The target was the ATP synthase epsilon chain from the Patescibacteria group.

Target sequence: MNTLKFKIATPEKVVYENEIFQVSIPTTTGEITILPNHSPLVSILQAGELRFKDNEGEHLMAVSGGFLEIRANNELIILADNAERAEHIDIDRAEEARNRAEEQMKAVKTGEDIDYAKLQAIIEREVNRMRVGKKYKNIKINS

Starting binder: SMSDSELAAQYVEAVNEVRAQGGRPELTDAEAAEVVELLNRYKALFERLMEAFRAGEDTTEIKRQIAEVQSKYKRMLYGE

Co-folded model of the target and the binder:
Amino acid sequence: MNTLKFKIATPEKVVYENEIFQVSIPTTTGEITILPNHSPLVSILQAGELRFKDNEGEHLMAVSGGFLEIRANNELIILADNAERAEHIDIDRAEEARNRAEEQMKAVKTGEDIDYAKLQAIIEREVNRMRVGKKYKNIKINS
Amino acid sequence: SMSDSELAAQYVEAVNEVRAQGGRPELTDAEAAEVVELLNRYKALFERLMEAFRAGEDTTEIKRQIAEVQSKYKRMLYGE
Repeated sequence: MNTLKFKIATPEKVVYENEIFQVSIPTTTGEITILPNHSPLVSILQAGELRFKDNEGEHLMAVSGGFLEIRANNELIILADNAERAEHIDIDRAEEARNRAEEQMKAVKTGEDIDYAKLQAIIEREVNRMRVGKKYKNIKINS
Repeated sequence: SMSDSELAAQYVEAVNEVRAQGGRPELTDAEAAEVVELLNRYKALFERLMEAFRAGEDTTEIKRQIAEVQSKYKRMLYGE
């Protein structure tokens, strides 16, 4: 059986490392699905959900920022700014973080473009974490 | 197998695709060389980070250098 050697990590930790059958990845040019023997490829990640299938079943992650590289020999690496397994997402804490960033954005006046862009990135990340975490809970309830 | 030059060209193309989405001109030749260097450095720092995790070593300086590379890379993607 053909598999991918899949690794996904952030600056804080290796989030997942194992052999998998397939993965669907959010990229800036759209979602792509990678199977074994895929041609070498580099793409930039977009905030979204990452889905993959291994021997234990299907898995869901929230990812944002970073890039992916498919190498020869069925090796795929994702270096992400943020990546979190859906079952580990604390939805309430993600909502609190979003609310804090939204409050800080209301206080931002003219002339602070860097702060505004940083706050928008935080909001996007936390909204994505909430969406993915809630999707996981819905899958668990309906299965 | 894919050569290092083919992979580097894909990195530059991926960066230029994001830049185009934001209405930015393509990278100059000098900027293209810089982004390839940044990505190679990022990968090397990441390998050092993983080794430090396995060894239980302090990662503070490695993380700081990764953040520096990320800042430069993002600037080439999104501007400023």

All structures and outcomes here were computed, not measured in an assay.

Step 1 combined p.Ser1Asn with p.Lys63Leu, and the predicted consequence for complex formation was a large loss. Binder Lys63, in helix 3, had rested against the target's Pro11–Glu12 loop and formed a salt bridge with Glu12, which leucine cannot do. Ser1 had only grazed target Ala72, making Lys63 the likelier cause, although the variant could not be placed reliably on the target.

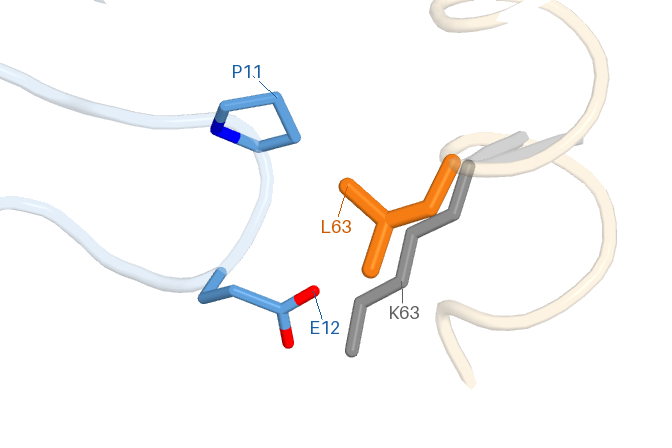
Position of p.Lys63Leu near target Pro11 and Glu12, with the variant overlaid on the parent's pose (old side chain gray, new one orange, target residues blue). In every panel, a dashed line is a polar contact in that particular model; a bond that most other predictions lack is treated as absent in the text.

In step 2, the p.Lys63Glu and p.Tyr73Ile variant was predicted to bind far worse than the parent. Neither new side chain kept a consistent contact. Tyr73 had only brushed target Ile44 and Phe67, whereas the charge reversal at 63 removed the salt bridge and may have repelled target Glu12.

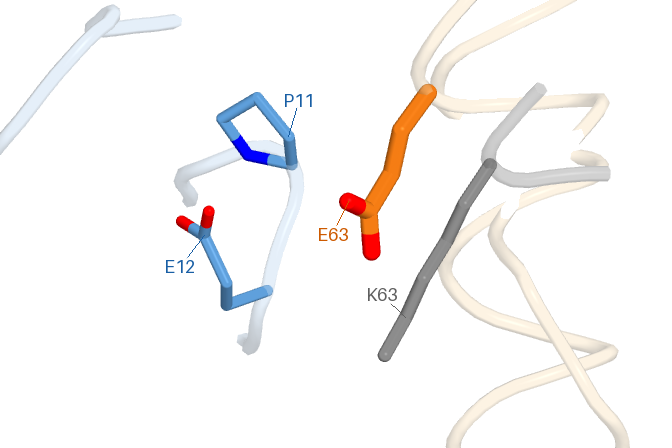
The p.Lys63Glu substitution with target Pro11 and Glu12.

The binder bearing p.Ile66Leu and p.Gln70Phe, step 3, stuck to the target less well in the model. Leu66 lay against target Pro11 as isoleucine had. Gln70, also in helix 3, had hydrogen-bonded to target Asp81, while phenylalanine merely pressed against it. Covering a carboxylate with a ring that offers no hydrogen bond was a plausible cost.

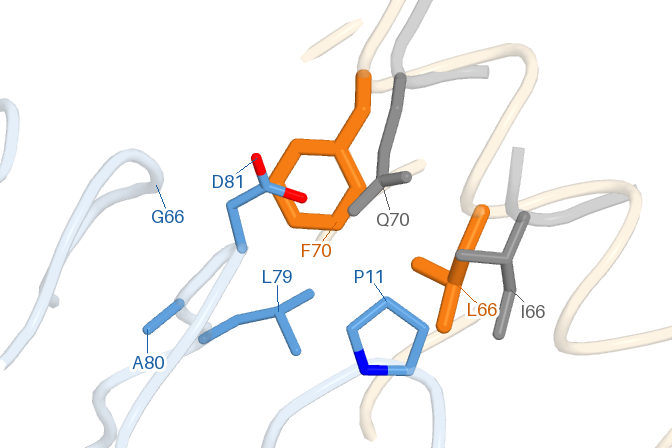
Substitutions p.Gln70Phe and p.Ile66Leu among target Pro11, Gly66, Leu79, Ala80 and Asp81.

With p.Ser1Ala and p.Lys63Tyr in step 4, the binder's predicted hold was much weaker. No dependable pose emerged, so the new contacts could not be read. Tyrosine can donate a hydrogen bond, but it lacks the positive charge that had paired with target Glu12.

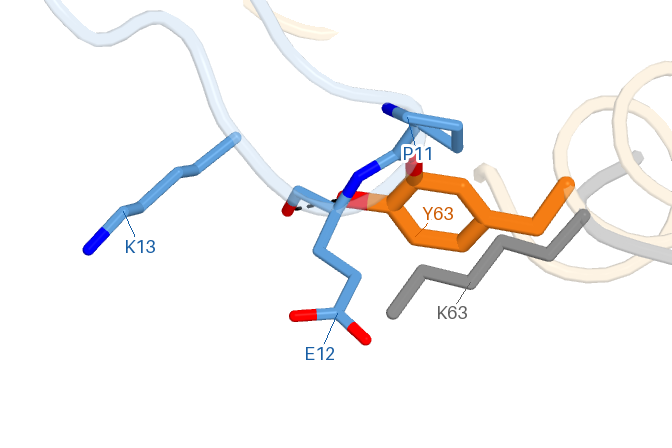
The p.Lys63Tyr substitution beside target Pro11, Glu12 and Lys13.

Once step 5 introduced p.Gln10Ile and p.Val18Met into helix 1, the modelled interaction weakened. Gln10 had leaned on target Leu41 and hydrogen-bonded to the backbone of Val42; isoleucine offered only nonpolar contact with Val42. Met18 kept valine's contact with target Thr28. Elsewhere, binder Gln21 settled against Thr28 and binder Arg54 paired with target Glu17, but binder Ala14 left target Ile44. These gains apparently did not cover the losses.

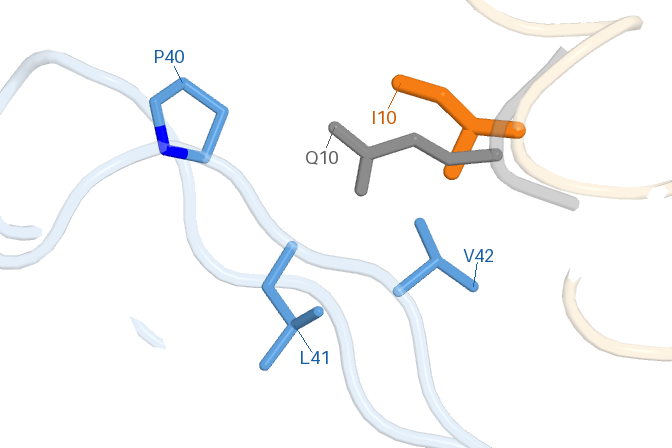
The p.Gln10Ile substitution with target Pro40, Leu41 and Val42.

The outcome of step 6, p.Lys63Phe with p.Tyr73Phe, was a large loss of predicted binding. Again the pose was uncertain. Position 73 gave up only a hydroxyl on a marginal side chain, so suspicion fell on the missing salt bridge to target Glu12.

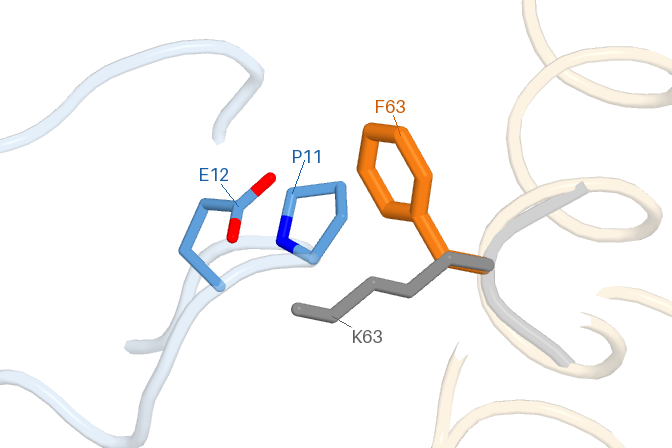
The p.Lys63Phe substitution near target Pro11 and Glu12, with the variant overlaid on the parent's pose.

Step 7 paired p.Leu39Met with p.Phe46Met in helix 2, for a predicted gain in complex formation. Met39 sat on target Phe67, as leucine had. Phe46 had contacted target Ala9, Ile77 and Leu79; methionine kept Ala9 and Leu79 but exchanged Ile77 for Thr10 and Pro11. Its flexible chain may have followed this strand and loop better than a rigid ring, though neither substitution was tested alone. Binder Lys63 stopped packing against Glu12 but kept its salt bridge. This variant became the parent.

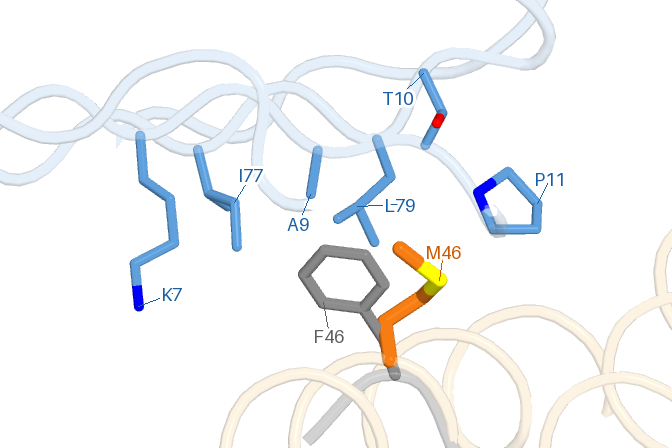
The p.Phe46Met substitution among target Lys7, Ala9, Thr10, Pro11, Ile77 and Leu79.

In step 8, the p.Glu17Lys and p.Gln21Glu variant was expected to bind worse. In helix 1, Glu17 had rested on target Thr29 and Gln21 had hydrogen-bonded to the backbone of Thr28. Both replacements only skimmed that loop. Glutamate has glutamine's shape but lacks its hydrogen-bond donor, which could explain the missing bond.

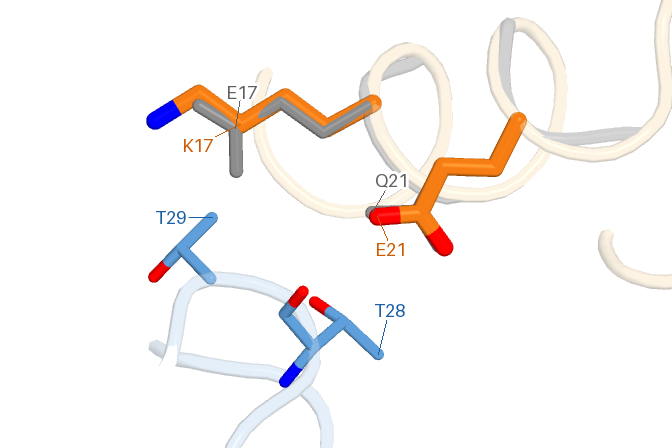
Substitutions p.Gln21Glu and p.Glu17Lys beside target Thr28 and Thr29.

The step 9 binder, bearing p.Tyr42Phe and p.Lys63Asn, was predicted to stick far less well than the parent. It had no trustworthy pose. Tyr42, in helix 2, had lain against target Phe67 and Leu79, and losing its hydroxyl may have mattered. Still, short, neutral asparagine could not supply the salt bridge to Glu12, and every replacement of Lys63 had accompanied a large drop.

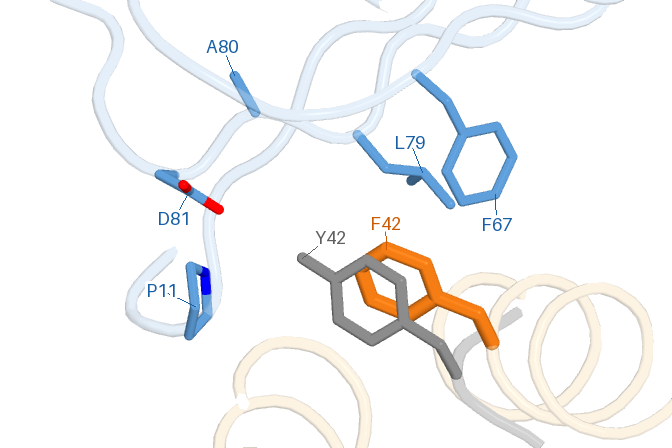
The p.Tyr42Phe substitution with target Pro11, Phe67, Leu79, Ala80 and Asp81.

With p.Leu49Val and p.Glu80Thr in step 10, the computed hold on the target was stronger. Shortening residue 49 in helix 2 reduced its packing on target Pro11 to a light touch, and the C-terminal residue grazed target Ala117 both before and after. The contacts did not explain the gain. Both substitutions were carried forward.

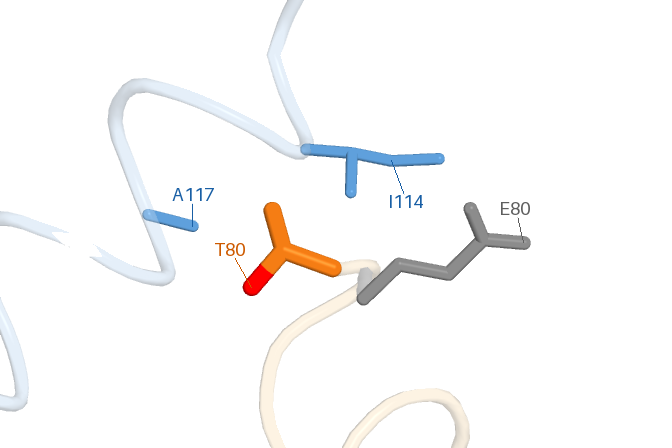
The p.Glu80Thr substitution near target Ile114 and Ala117.

Once p.Phe53Met and p.Arg75Tyr were introduced in step 11, the predicted interaction strengthened. Phe53, in helix 2, had covered target Pro11 and Glu12, whereas methionine lay along Glu12 and Lys13, perhaps fitting the nonpolar stems of those long side chains. Residue 75 made no lasting contact in either form, though an indirect effect remained possible. This variant became the parent.

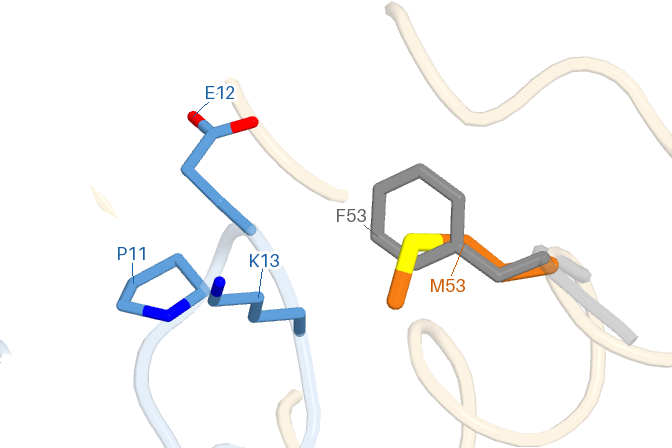
The p.Phe53Met substitution against target Pro11, Glu12 and Lys13.

The outcome of step 12, p.Gln21Met with p.Tyr73Ala, was no real change in predicted binding. Methionine traded the backbone hydrogen bond for packing on target Thr28, while binder Glu17 came off Thr29. Ala73 lost tyrosine's faint contact with target Ile44 and Phe67. The hydrogen bond thus seemed replaceable by close packing, and the Tyr73 ring dispensable. The parent was retained.

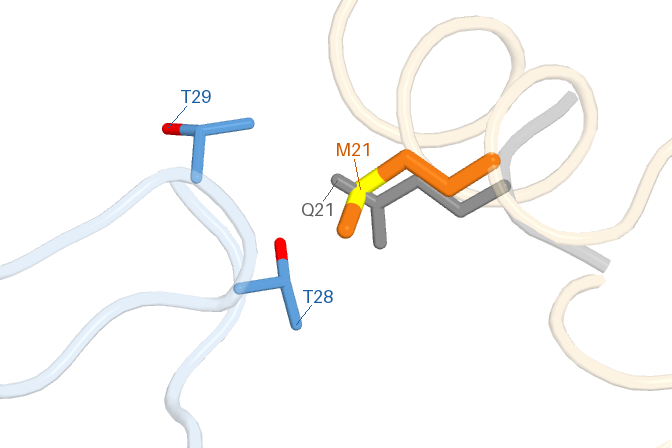
The p.Gln21Met substitution with target Thr28 and Thr29.

Step 13 brought p.Gln21Arg and p.Met46Leu, and with them a large predicted loss in complex formation. Arginine only brushed target Thr28 and Thr29, with neither glutamine's hydrogen bond nor methionine's packing. Shorter, branched Leu46 kept target Pro11 and Leu79 but no longer reached Ala9 or Thr10. Binder Lys43 picked up a contact with Leu79, yet both edited sites had thinned out, and either could have driven the drop.

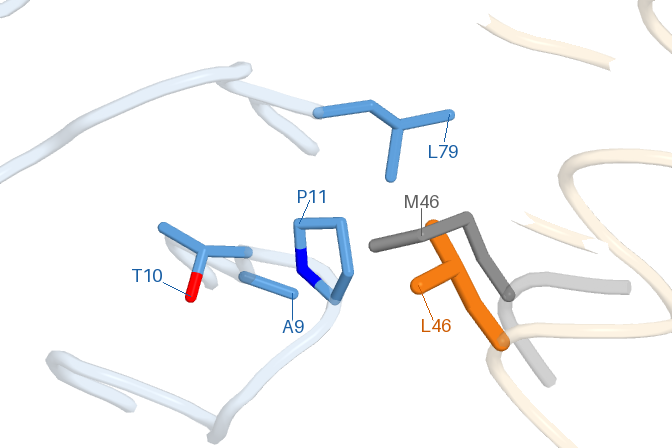
The p.Met46Leu substitution among target Ala9, Thr10, Pro11 and Leu79.

In step 14, the p.Lys43Ile and p.Met53Phe variant bound worse, according to the model. Lys43, in helix 2, had lain against target Phe67 and Glu69 and formed a salt bridge with Glu69, though close to the like-charged Arg71. Isoleucine kept only Phe67. The restored Phe53 added Pro11 to its contacts with Glu12 and Lys13, so touching more of that loop did not guarantee a gain. The cost could have come from either site.

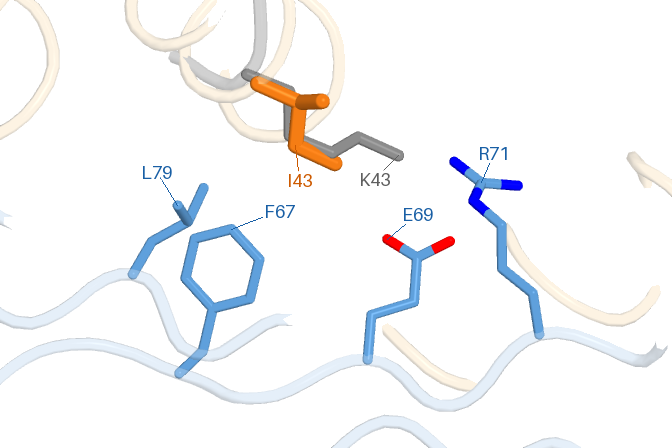
The p.Lys43Ile substitution with target Phe67, Glu69, Arg71 and Leu79.

The binder bearing p.Leu7Thr and p.Leu77Ala, step 15, was predicted to stick less well than the parent. Leu7, in helix 1, had lightly touched target Val42 and Glu69, and threonine grazed only Glu69. Leu77, in helix 3, had packed against target Ile44, which alanine did not hold. Binder Tyr11 also slipped off target Phe67. Trimming the leucines probably left this hydrophobic patch less well covered.

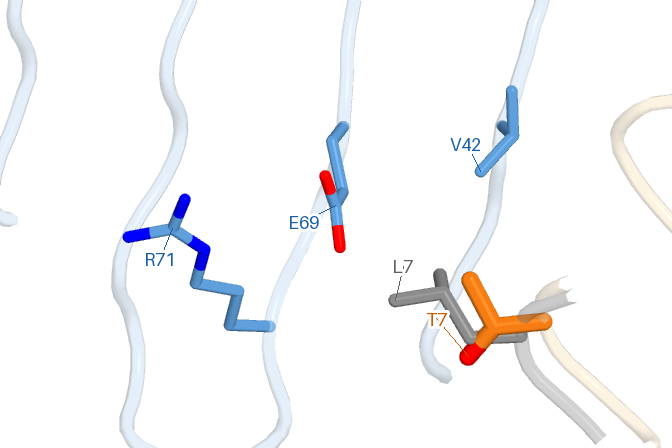
The p.Leu7Thr substitution near target Val42, Glu69 and Arg71.

With p.Met39Phe and p.Lys43Leu in step 16, the modelled hold was about unchanged. Phe39 stayed on target Phe67. Leu43 gave up the Glu69 salt bridge and the unfavorable closeness to Arg71, and packed against Phe67 and Leu79, while binder Ala14 gained target Val42. Added nonpolar contact may have offset the lost bridge, which the isoleucine variant in step 14 had apparently not managed. The parent was retained.

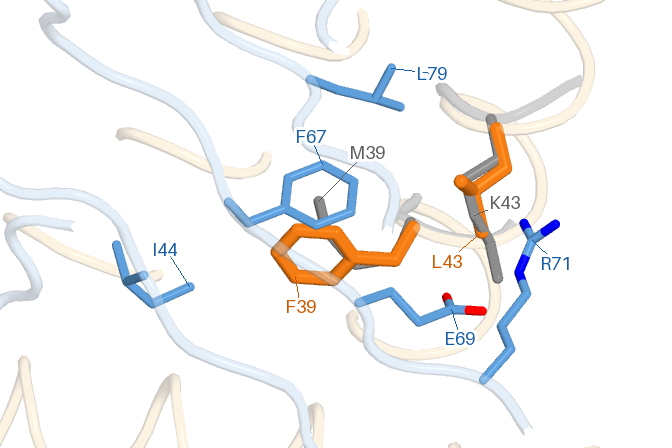
Substitutions p.Lys43Leu and p.Met39Phe among target Ile44, Phe67, Glu69, Arg71 and Leu79.

The best design was the one from step 11, carrying p.Leu39Met, p.Phe46Met, p.Leu49Val, p.Phe53Met, p.Arg75Tyr and p.Glu80Thr. It was predicted to bind far better than the starting binder, with a confidently modelled interface.

Final binder: SMSDSELAAQYVEAVNEVRAQGGRPELTDAEAAEVVELMNRYKALMERVMEAMRAGEDTTEIKRQIAEVQSKYKYMLYGT

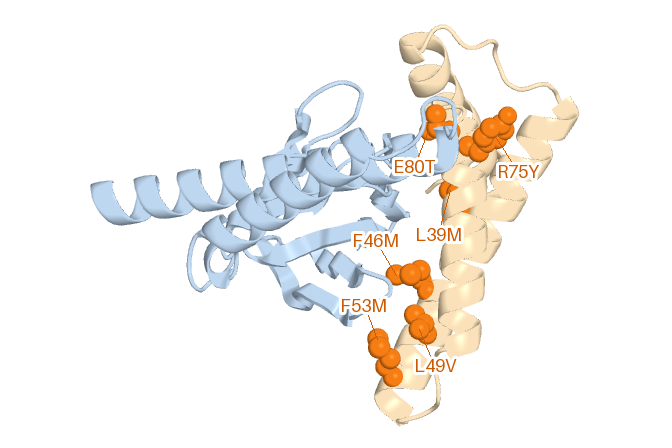
The whole final complex, with the target pale blue, the binder pale orange and side chains that differ from the start as orange spheres.

Although substitutions always came in pairs, the predictions most consistently favored lysine at binder position 63, opposite target Glu12. Aliphatic, aromatic, neutral polar and acidic replacements all accompanied large losses. They also favored keeping polar partners for the target's polar groups: binder Gln70 and Lys74 (never varied) at Asp81, and Gln10 at the Val42 backbone. Position 21 appeared to need a grip on target Thr28, through glutamine's hydrogen bond or methionine's packing, and charged residues there fared poorly.

For nonpolar contacts, the predictions favored methionine at binder position 46, spanning target Ala9 to Pro11 and Leu79, and at 53, along Glu12 and Lys13. Target Phe67 was covered by a sizeable hydrophobic residue at 39, by Tyr11 and Tyr42, and by lysine or leucine at 43. Binder Ile66 on target Pro11 and Leu77 on Ile44 extended that coverage, while Tyr73 seemed to add little. The changes to avoid, on these predictions, were removing the charge facing Glu12, putting hydrophobic groups in place of the hydrogen bonds to Asp81 and Val42, and shrinking the leucines at 7 and 77 together.